Client: The site on this target, the alpha subunit of transcription initiation factor IIF from flowering plants, mixes small hydrophobic patches with lysines and arginines. How does a binder cover the greasy parts while accommodating so much positive charge?

The target sequence: MPPRGTQSSSRPGSTSGTPSSRAGSTSAAGPVTEEEIRAVLLQNAPVTTQDLVAKFKARLKSPEDKNAFAAILRRISKIQKTNGPNYVVLRDK

The starting design, a 90-residue minibinder: DSKELADEFFNFLNSSLSKSARRRFLRRNRRRVKREIRRLEQQGVPPDSDMLILLKFQLKLIEEIQEYGDEVLEEVHHKYEIYYYAFLNN

Predicted structure:
């Protein structure tokens, strides 16, 4: 009879509370997130660089917000050149 | 003017020039961008203005191409196009 009681599996509630999935429930129009950019690139392909920036323009007011947005795009996307406008595609690893 | 310099660099990055034509463009554009930055600063344009930020970024990227050569062109193009539309959108 191994059960010395303290079955630690009995620590249920600890924690977790989970509502961590609700941590962003206030859909504040804050800085643009990587997930939002990925969603647009997946749902609206093909997307030109100009249209992508325009879609987030209301959230790109300060230079800091613009710089953060650009940094994310450089990390997750690349340009696909065409004879007309250039398109942004996820580069992905 | 400032917008024309940015448009010229944007078009340069989208173009297919010979190596010598690229070197000539970069020398000329760099000189003109430096002069324009100085002009705007002498006029009292704030350092956080979108145009000054874009021009200074353009100057940095021109100098990277001149230092590291054509192998950085694709990375420079990607960086600049995002900034061009984010900062120069009037």
């Amino acid at each position: 009879m191994p059960p010395r009681g303290t079955q630690s599996s009995s620590r249920p509630g600890s924690t977790s509370g989970t509502p961590s999935s609700r941590a962003g429930s206030t859909s504040a129009a804050g800085p643009v997130t990587e997930e939002e950019i990925r969603a647009v690139l997946l749902q609206n392909a093909p997307v030109t660089t100009q249209d992508l920036v325009a879609k987030f323009k209301a959230r790109l007011k300060s230079p800091e917000d613009k710089n953060a947005f650009a940094a994310i795009l450089r990390r997750i996307s690349k340009i696909q050149k065409t004879n007309g406008p250039n398109y942004v595609v996820l580069r992905d690893k | 003017d400032s917008k024309e310099l940015a448009d010229e660099f944007f078009n340069f990055l989208n173009s297919s020039l010979s190596k010598s034509a690229r070197r000539r463009f970069l020398r000329r554009n760099r000189r003109r961008v430096k002069r324009e930055i100085r002009r705007l600063e002498q006029q009292g344009v704030p350092p956080d203005s979108d145009m000054l930020i874009l021009l200074k970024f353009q100057l940095k990227l021109i100098e990277e191409i001149q230092e590291y050569g054509d192998e950085v062109l694709e990375e420079v193009h990607h960086k600049y196009e995002i900034y061009y539309y984010a900062f120069l959108n009037n």

Consultant: Mostly through its fourth helix, which lies across the target's helices and neighbouring strands. All structures and binding effects here are computed, not measured. We compare each mutant with the reference, the best design so far.

Client: Take binder tyrosine 83 to leucine. The tyrosine hydrogen-bonds to target Asn67 and rests on Ala70.

Consultant: Predicted binding is essentially unchanged. Leucine still covers Ala70, so the lost hydrogen bond seems dispensable. Tyrosine stays.

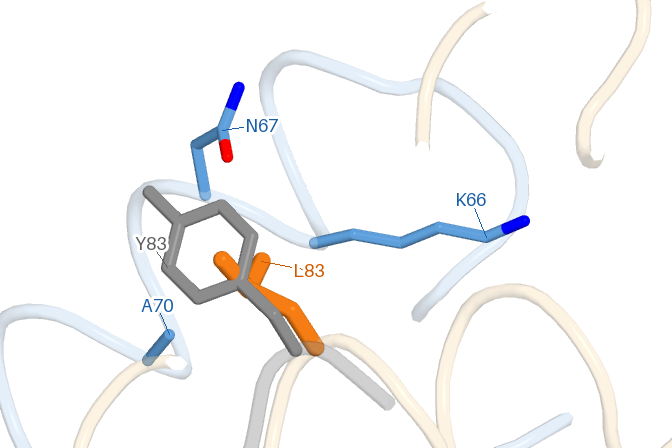
Tyrosine 83 to leucine near target Lys66, Asn67 and Ala70, with the old side chain gray, the new one orange and target residues blue. The close-ups each come from a single predicted structure, whose polar contacts are dashed; the text follows the consensus of the predictions, so the two can differ.

Client: And phenylalanine 87 to asparagine? The ring lies against target Pro63 and Lys66.

Consultant: That scores below the reference. Asparagine only grazes Lys66, and binder Asp50 loses its salt bridge to that lysine. A small polar amide probably cannot replace the ring's nonpolar cover.

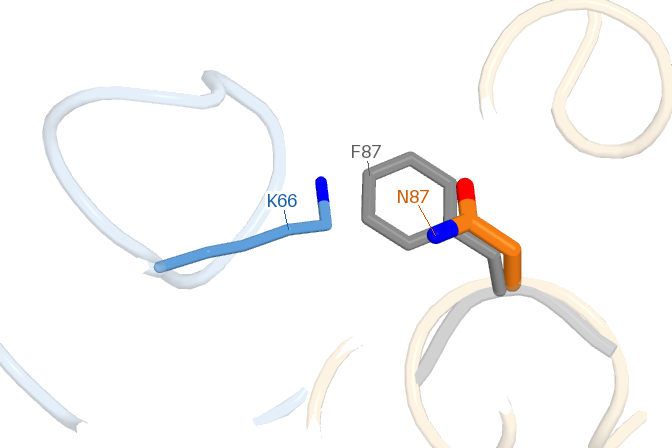
Phenylalanine 87 to asparagine beside target Lys66, with the old binder laid onto the new pose.

Client: Suppose we combine aspartate 48 to leucine, aspartate 50 to proline, tyrosine 85 to leucine and phenylalanine 87 to glutamate. Asp48 brushes target Pro63, Asp50 pairs with Lys66, Tyr85 covers Thr49, Gln50 and Val53, and Phe87 covers Pro63 and Lys66.

Consultant: The modelled interface deteriorates sharply. Leu85 keeps the tyrosine's partners and Glu87 pairs with Lys66, but Leu48 and Pro50 make no lasting contact. Losing the ring may hurt again, though no edit can be singled out.

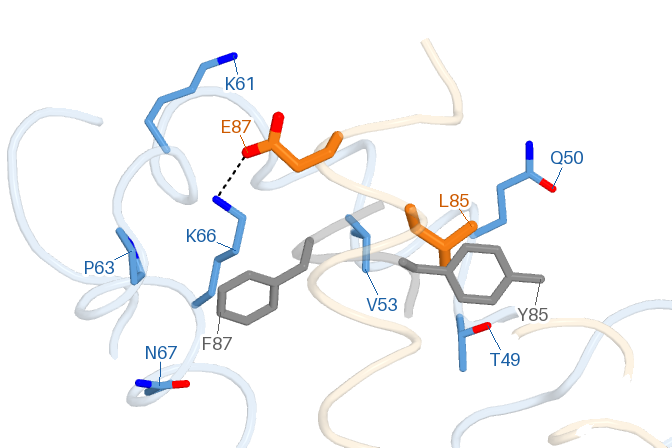
Tyrosine 85 to leucine and phenylalanine 87 to glutamate, with target Thr49, Gln50, Val53, Pro63 and Lys66.

Client: What about isoleucine 82 to valine? It sits against target Ala70 and Leu73.

Consultant: The mutant scores level with the reference, so isoleucine stays. Valine touches both residues and Phe69 too; a slightly smaller branched side chain apparently suffices.

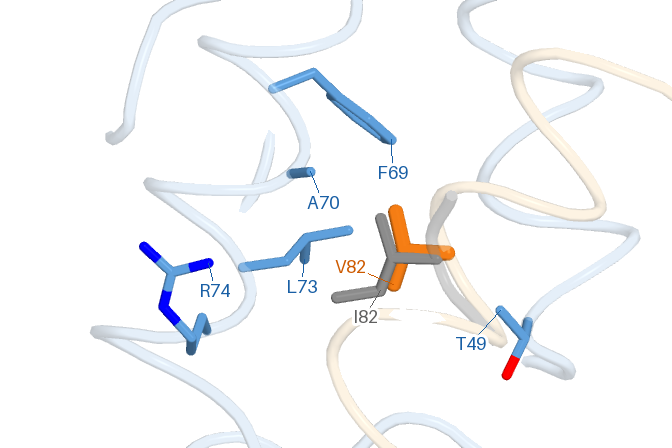
Isoleucine 82 to valine among target Phe69, Ala70 and Leu73.

Client: On the third helix, Asp50 forms that salt bridge with target Lys66. What does aspartate 50 to glutamate do?

Consultant: It is predicted to bind more weakly. The bridge survives, so the contacts don't explain the loss. Perhaps the longer side chain pays more to hold its position.

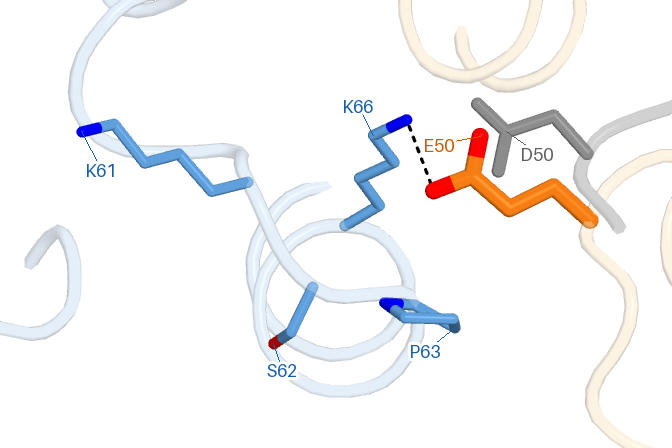
Aspartate 50 to glutamate near target Pro63 and Lys66.

Client: How about histidine 78 to tyrosine? The histidine touches target Arg74, Ser77, Lys78 and Ile79, hydrogen-bonding to Ser77's side chain and backbone.

Consultant: Predicted binding hardly moves, and histidine remains. Tyrosine gives up the backbone bond but keeps the other, and still meets Arg74, Lys78 and Ile79. Either polar ring seems to suit this strand.

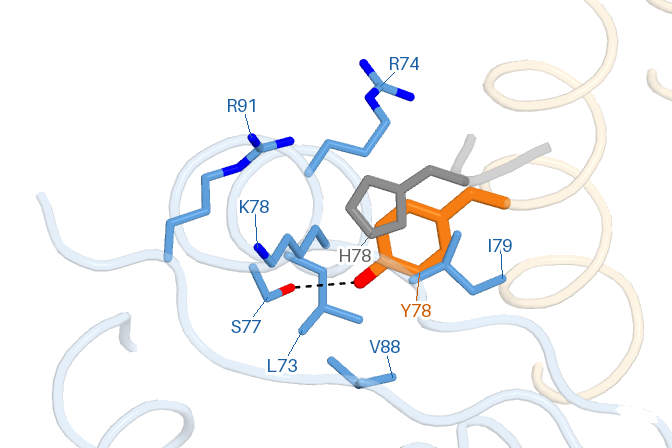
Histidine 78 to tyrosine beside target Arg74, Ser77, Lys78 and Ile79.

Client: Back at the contact with target Ala70 and Leu73, consider isoleucine 82 to methionine.

Consultant: It scores far below the reference, and the complex cannot be modelled with confidence. Since valine is tolerated, I suspect this spot needs a compact, branched shape as well as hydrophobicity.

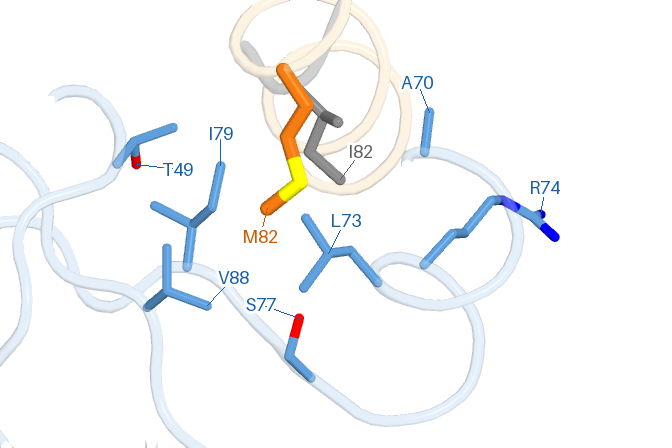
Isoleucine 82 to methionine, with target Ala70, Leu73 and Arg74.

Client: And aspartate 48 to alanine, in the loop that skims target Pro63?

Consultant: There is no real change in predicted binding. Alanine skims Pro63 too, suggesting the charge matters little. The reference stands.

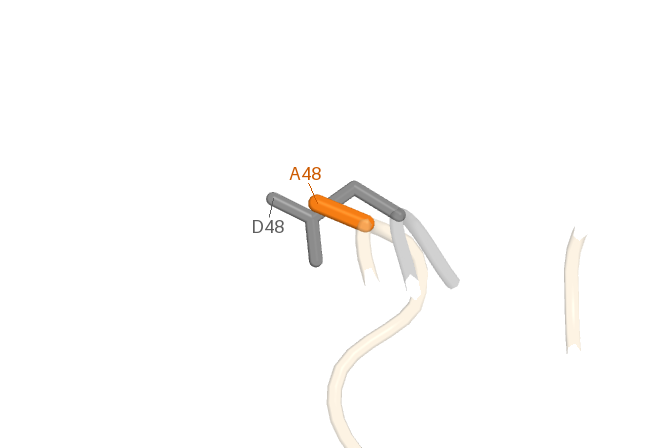
Aspartate 48 to alanine, with no target residue close enough to draw.

Client: Phe57, on the binder's third helix, has no steady contact with the target. What happens with phenylalanine 57 to methionine?

Consultant: The modelled interface improves, making this the new reference. Methionine has no steady contact either, but the backbones of binder Tyr85 and Ala86 gain hydrogen bonds to target Lys57 and Lys66, respectively. Repacking within the binder may let the fourth helix settle better.

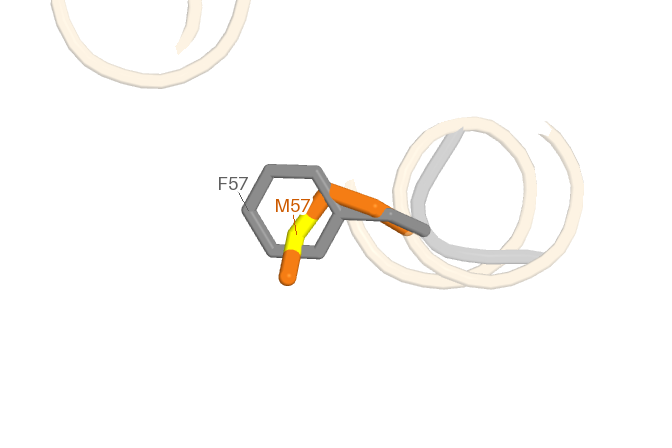
Phenylalanine 57 to methionine, with no target residue within drawing range.

Client: In this reference, binder Glu75 forms a salt bridge with target Arg74. Does glutamate 75 to aspartate matter?

Consultant: It scores about the same, so glutamate stays. Aspartate keeps the bridge, which appears to tolerate either length.

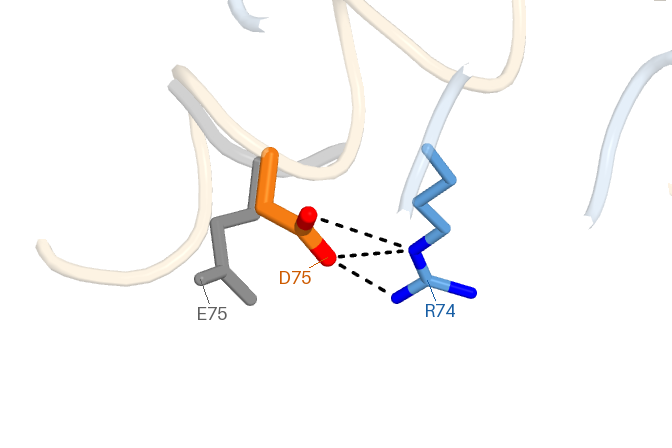
Glutamate 75 to aspartate beside target Arg74.

Client: Now combine asparagine 14 to lysine, glutamate 75 to leucine, isoleucine 82 to arginine and phenylalanine 87 to threonine. Asn14 hydrogen-bonds to target Asn86, Glu75 pairs with Arg74, Ile82 meets Phe69, Ala70 and Leu73, and Phe87 covers Pro63 and Lys66.

Consultant: Predicted binding is greatly reduced, with no trustworthy placement of the binder. A long, charged arginine on a hydrophobic patch is a plausible cause, but the other edits may contribute.

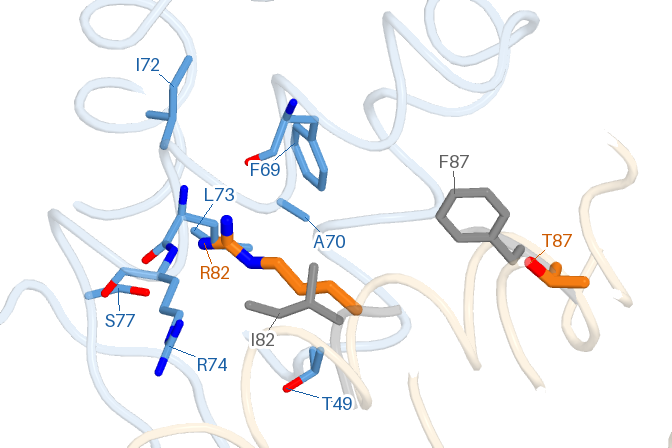
Isoleucine 82 to arginine and phenylalanine 87 to threonine, laid onto the earlier design's pose, with target Phe69, Ala70 and Leu73.

Client: What of aspartate 48 to serine, again at that glancing contact with target Pro63?

Consultant: Predicted binding is about unchanged, and the edit is not kept. Serine stays peripheral, while binder Glu75 picks up a salt bridge to target Arg91 without evident benefit.

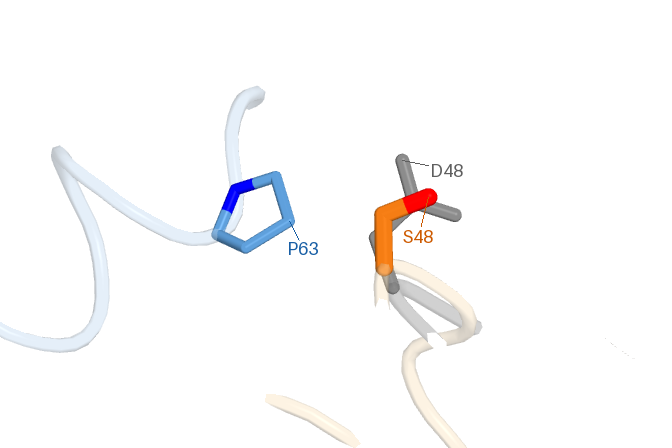
Aspartate 48 to serine near target Pro63.

Client: Take leucine 13 to lysine, glutamate 75 to arginine, glutamate 81 to aspartate and isoleucine 82 to valine together. Leu13 grazes target Lys81, Glu75 pairs with Arg74, Glu81 hydrogen-bonds to Thr49 and Asn86, and Ile82 occupies its hydrophobic patch.

Consultant: They are predicted to destabilize the complex severely, leaving its arrangement uncertain. Valine alone is tolerated in the starting design, so I suspect the new positive charges facing basic residues, or the shortened acid.

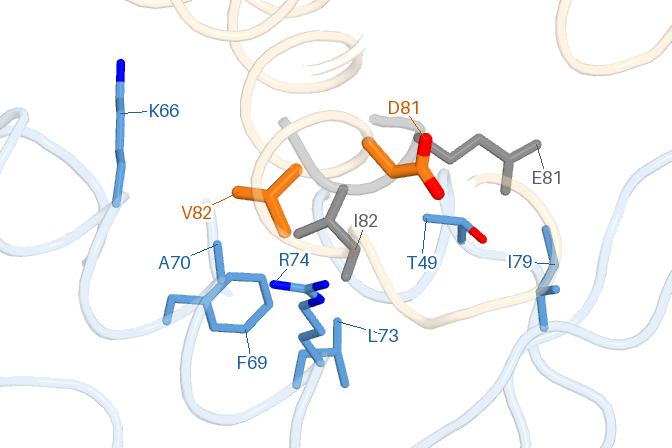
Isoleucine 82 to valine and glutamate 81 to aspartate, laid onto the earlier design's pose, with target Thr49, Phe69, Ala70 and Leu73.

Client: And histidine 78 to glutamate, where the ring bonds to target Ser77 and touches Arg74, Lys78 and Ile79?

Consultant: The mutant is predicted to bind more weakly. Glutamate gains a salt bridge to target Arg91 but loses Ser77 and Arg74, and binder His77 leaves target Ile79. The new charge pair apparently cannot replace a hydrogen-bonding ring.

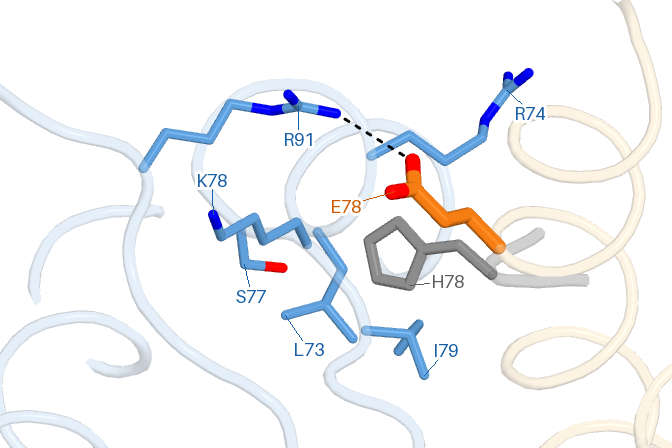
Histidine 78 to glutamate among target Arg74, Ser77, Ile79 and Arg91.

Client: Consider leucine 13 to phenylalanine, histidine 77 to threonine, glutamate 81 to glutamine and tyrosine 85 to phenylalanine. Leu13 grazes target Lys81; His77 touches Ile79 and Lys81 and bonds to Asn86; Glu81 bonds to Thr49 and Asn86; Tyr85 covers Thr49, Gln50 and Val53, its backbone bonding to Lys57.

Consultant: The modelled interface deteriorates badly. Phe13 still grazes Lys81, Thr77 retains only Ile79, Gln81 makes only faint contacts, and Phe85 keeps the packing without the backbone bond. Losing these hydrogen bonds together may explain it, though the blame cannot be divided.

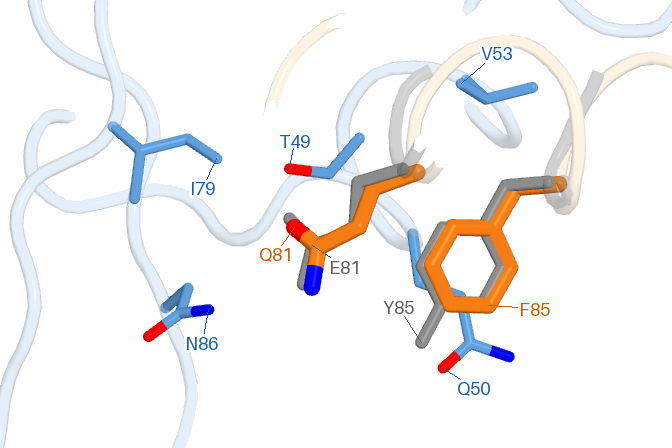
Tyrosine 85 to phenylalanine and glutamate 81 to glutamine, with target Thr49, Gln50, Val53 and Asn86.

Client: Binder Ala86 holds target Lys66 through a backbone hydrogen bond. What about alanine 86 to leucine?

Consultant: It is predicted to bind more tightly and becomes the reference. Leucine keeps that bond and nestles against target Val53, Lys66 and Phe69, although binder Ile82 loses touch with Phe69. It probably fills hydrophobic space that alanine leaves empty.

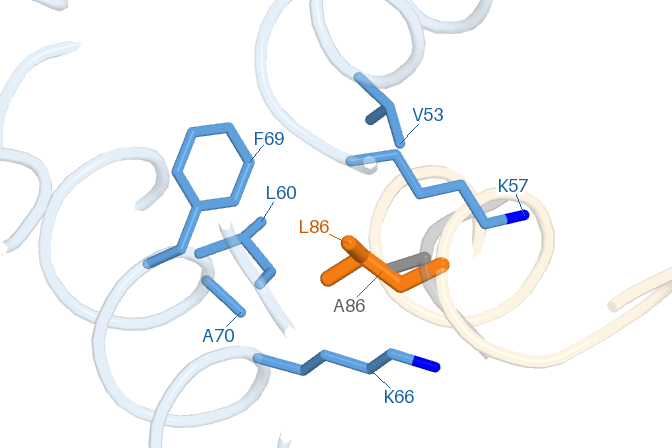
Alanine 86 to leucine among target Val53, Lys66 and Phe69.

Client: And glutamine 42 to arginine, on the second helix, with no regular target contact?

Consultant: The mutant scores alongside the reference and is not adopted. Arginine also stays clear of the target, which probably explains the indifference.

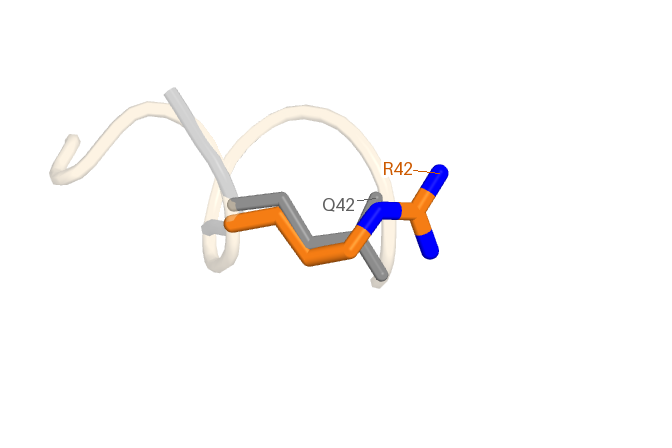
Glutamine 42 to arginine, with no target residue near enough to show.

Client: Suppose that edit joins aspartate 1 to serine, aspartate 48 to asparagine and lysine 79 to isoleucine. Asp1 and Gln42 have no steady contacts, Asp48 skims target Pro63, and binder Lys79 lies against Arg74, like charges close together.

Consultant: This scores above the reference, and all four edits carry forward. Ser1 and Arg42 remain off the interface, and Asn48 still skims Pro63. Binder Ile79 contacts Arg74 without the repulsion, and Leu86 also reaches target Ala70. Relieving that repulsion is the likeliest reason, but the edit is never isolated.

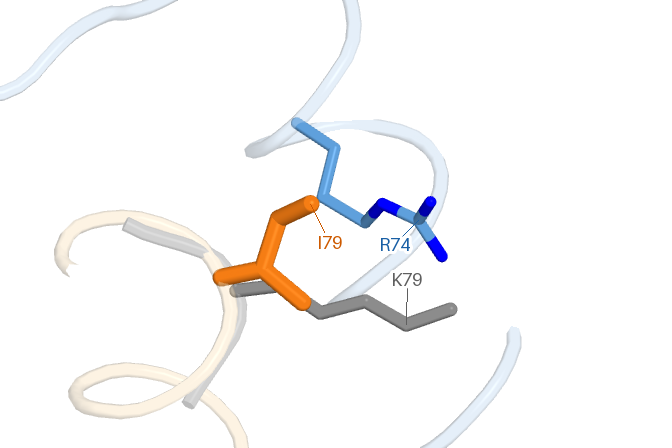
Lysine 79 to isoleucine beside target Arg74.

Client: What about glutamate 81 to tyrosine? The glutamate rests on target Thr49 and hydrogen-bonds to it and Asn86.

Consultant: Predicted binding is much the same, so glutamate stays. Tyrosine loses those bonds but still lies against Thr49, while binder His78 gains a bond to target Leu73's backbone. Packing may compensate, so the acid seems replaceable.

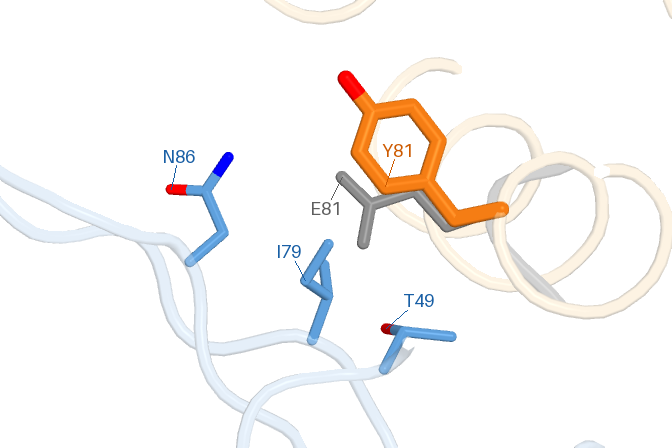
Glutamate 81 to tyrosine near target Thr49, Ile79 and Asn86.

Client: Which design is best overall?

Consultant: The one carrying Ser1, Arg42, Asn48, Met57, Ile79 and Leu86. It scores far above the start, with a confidently modelled interface.

Its sequence: SSKELADEFFNFLNSSLSKSARRRFLRRNRRRVKREIRRLERQGVPPNSDMLILLKMQLKLIEEIQEYGDEVLEEVHHIYEIYYYLFLNN

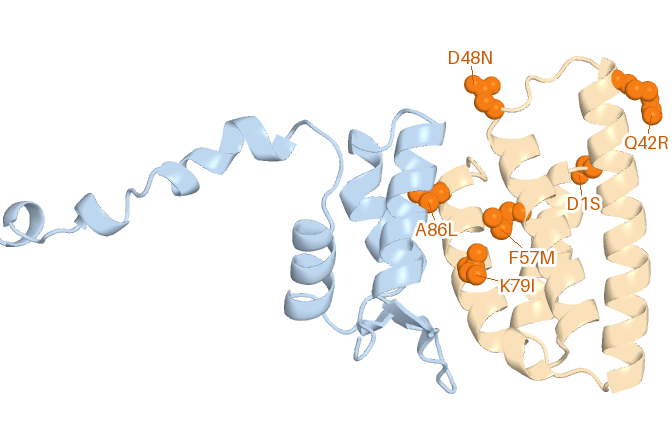
The final complex, with the target pale blue, the binder pale orange and side chains that differ from the start as orange spheres.

Client: So what does this target want from a binder?

Consultant: The predictions favor a helix with well-fitted hydrophobic side chains: isoleucine or valine at binder position 82 against target Ala70 and Leu73, leucine at 86 against Val53 and Phe69, and phenylalanine at 87 over Pro63 and Lys66. Binder Tyr85 covers target Thr49, Gln50 and Val53, while position 83 accepts tyrosine or leucine.

Around that core, they favor histidine or tyrosine at binder 78 to bond with target Ser77, aspartate at 50 for Lys66, methionine at 57 behind the interface and, less certainly, a nonpolar residue at 79 beside Arg74. Binder His77 and Glu81 add hydrogen bonds, though tyrosine also serves at 81.

They disfavor long side chains at 82, small polar ones at 87, glutamate at 50 or 78, and probably positive charge facing target Arg74. On this basic surface, a salt bridge appears to be a poor trade for a ring that already fits.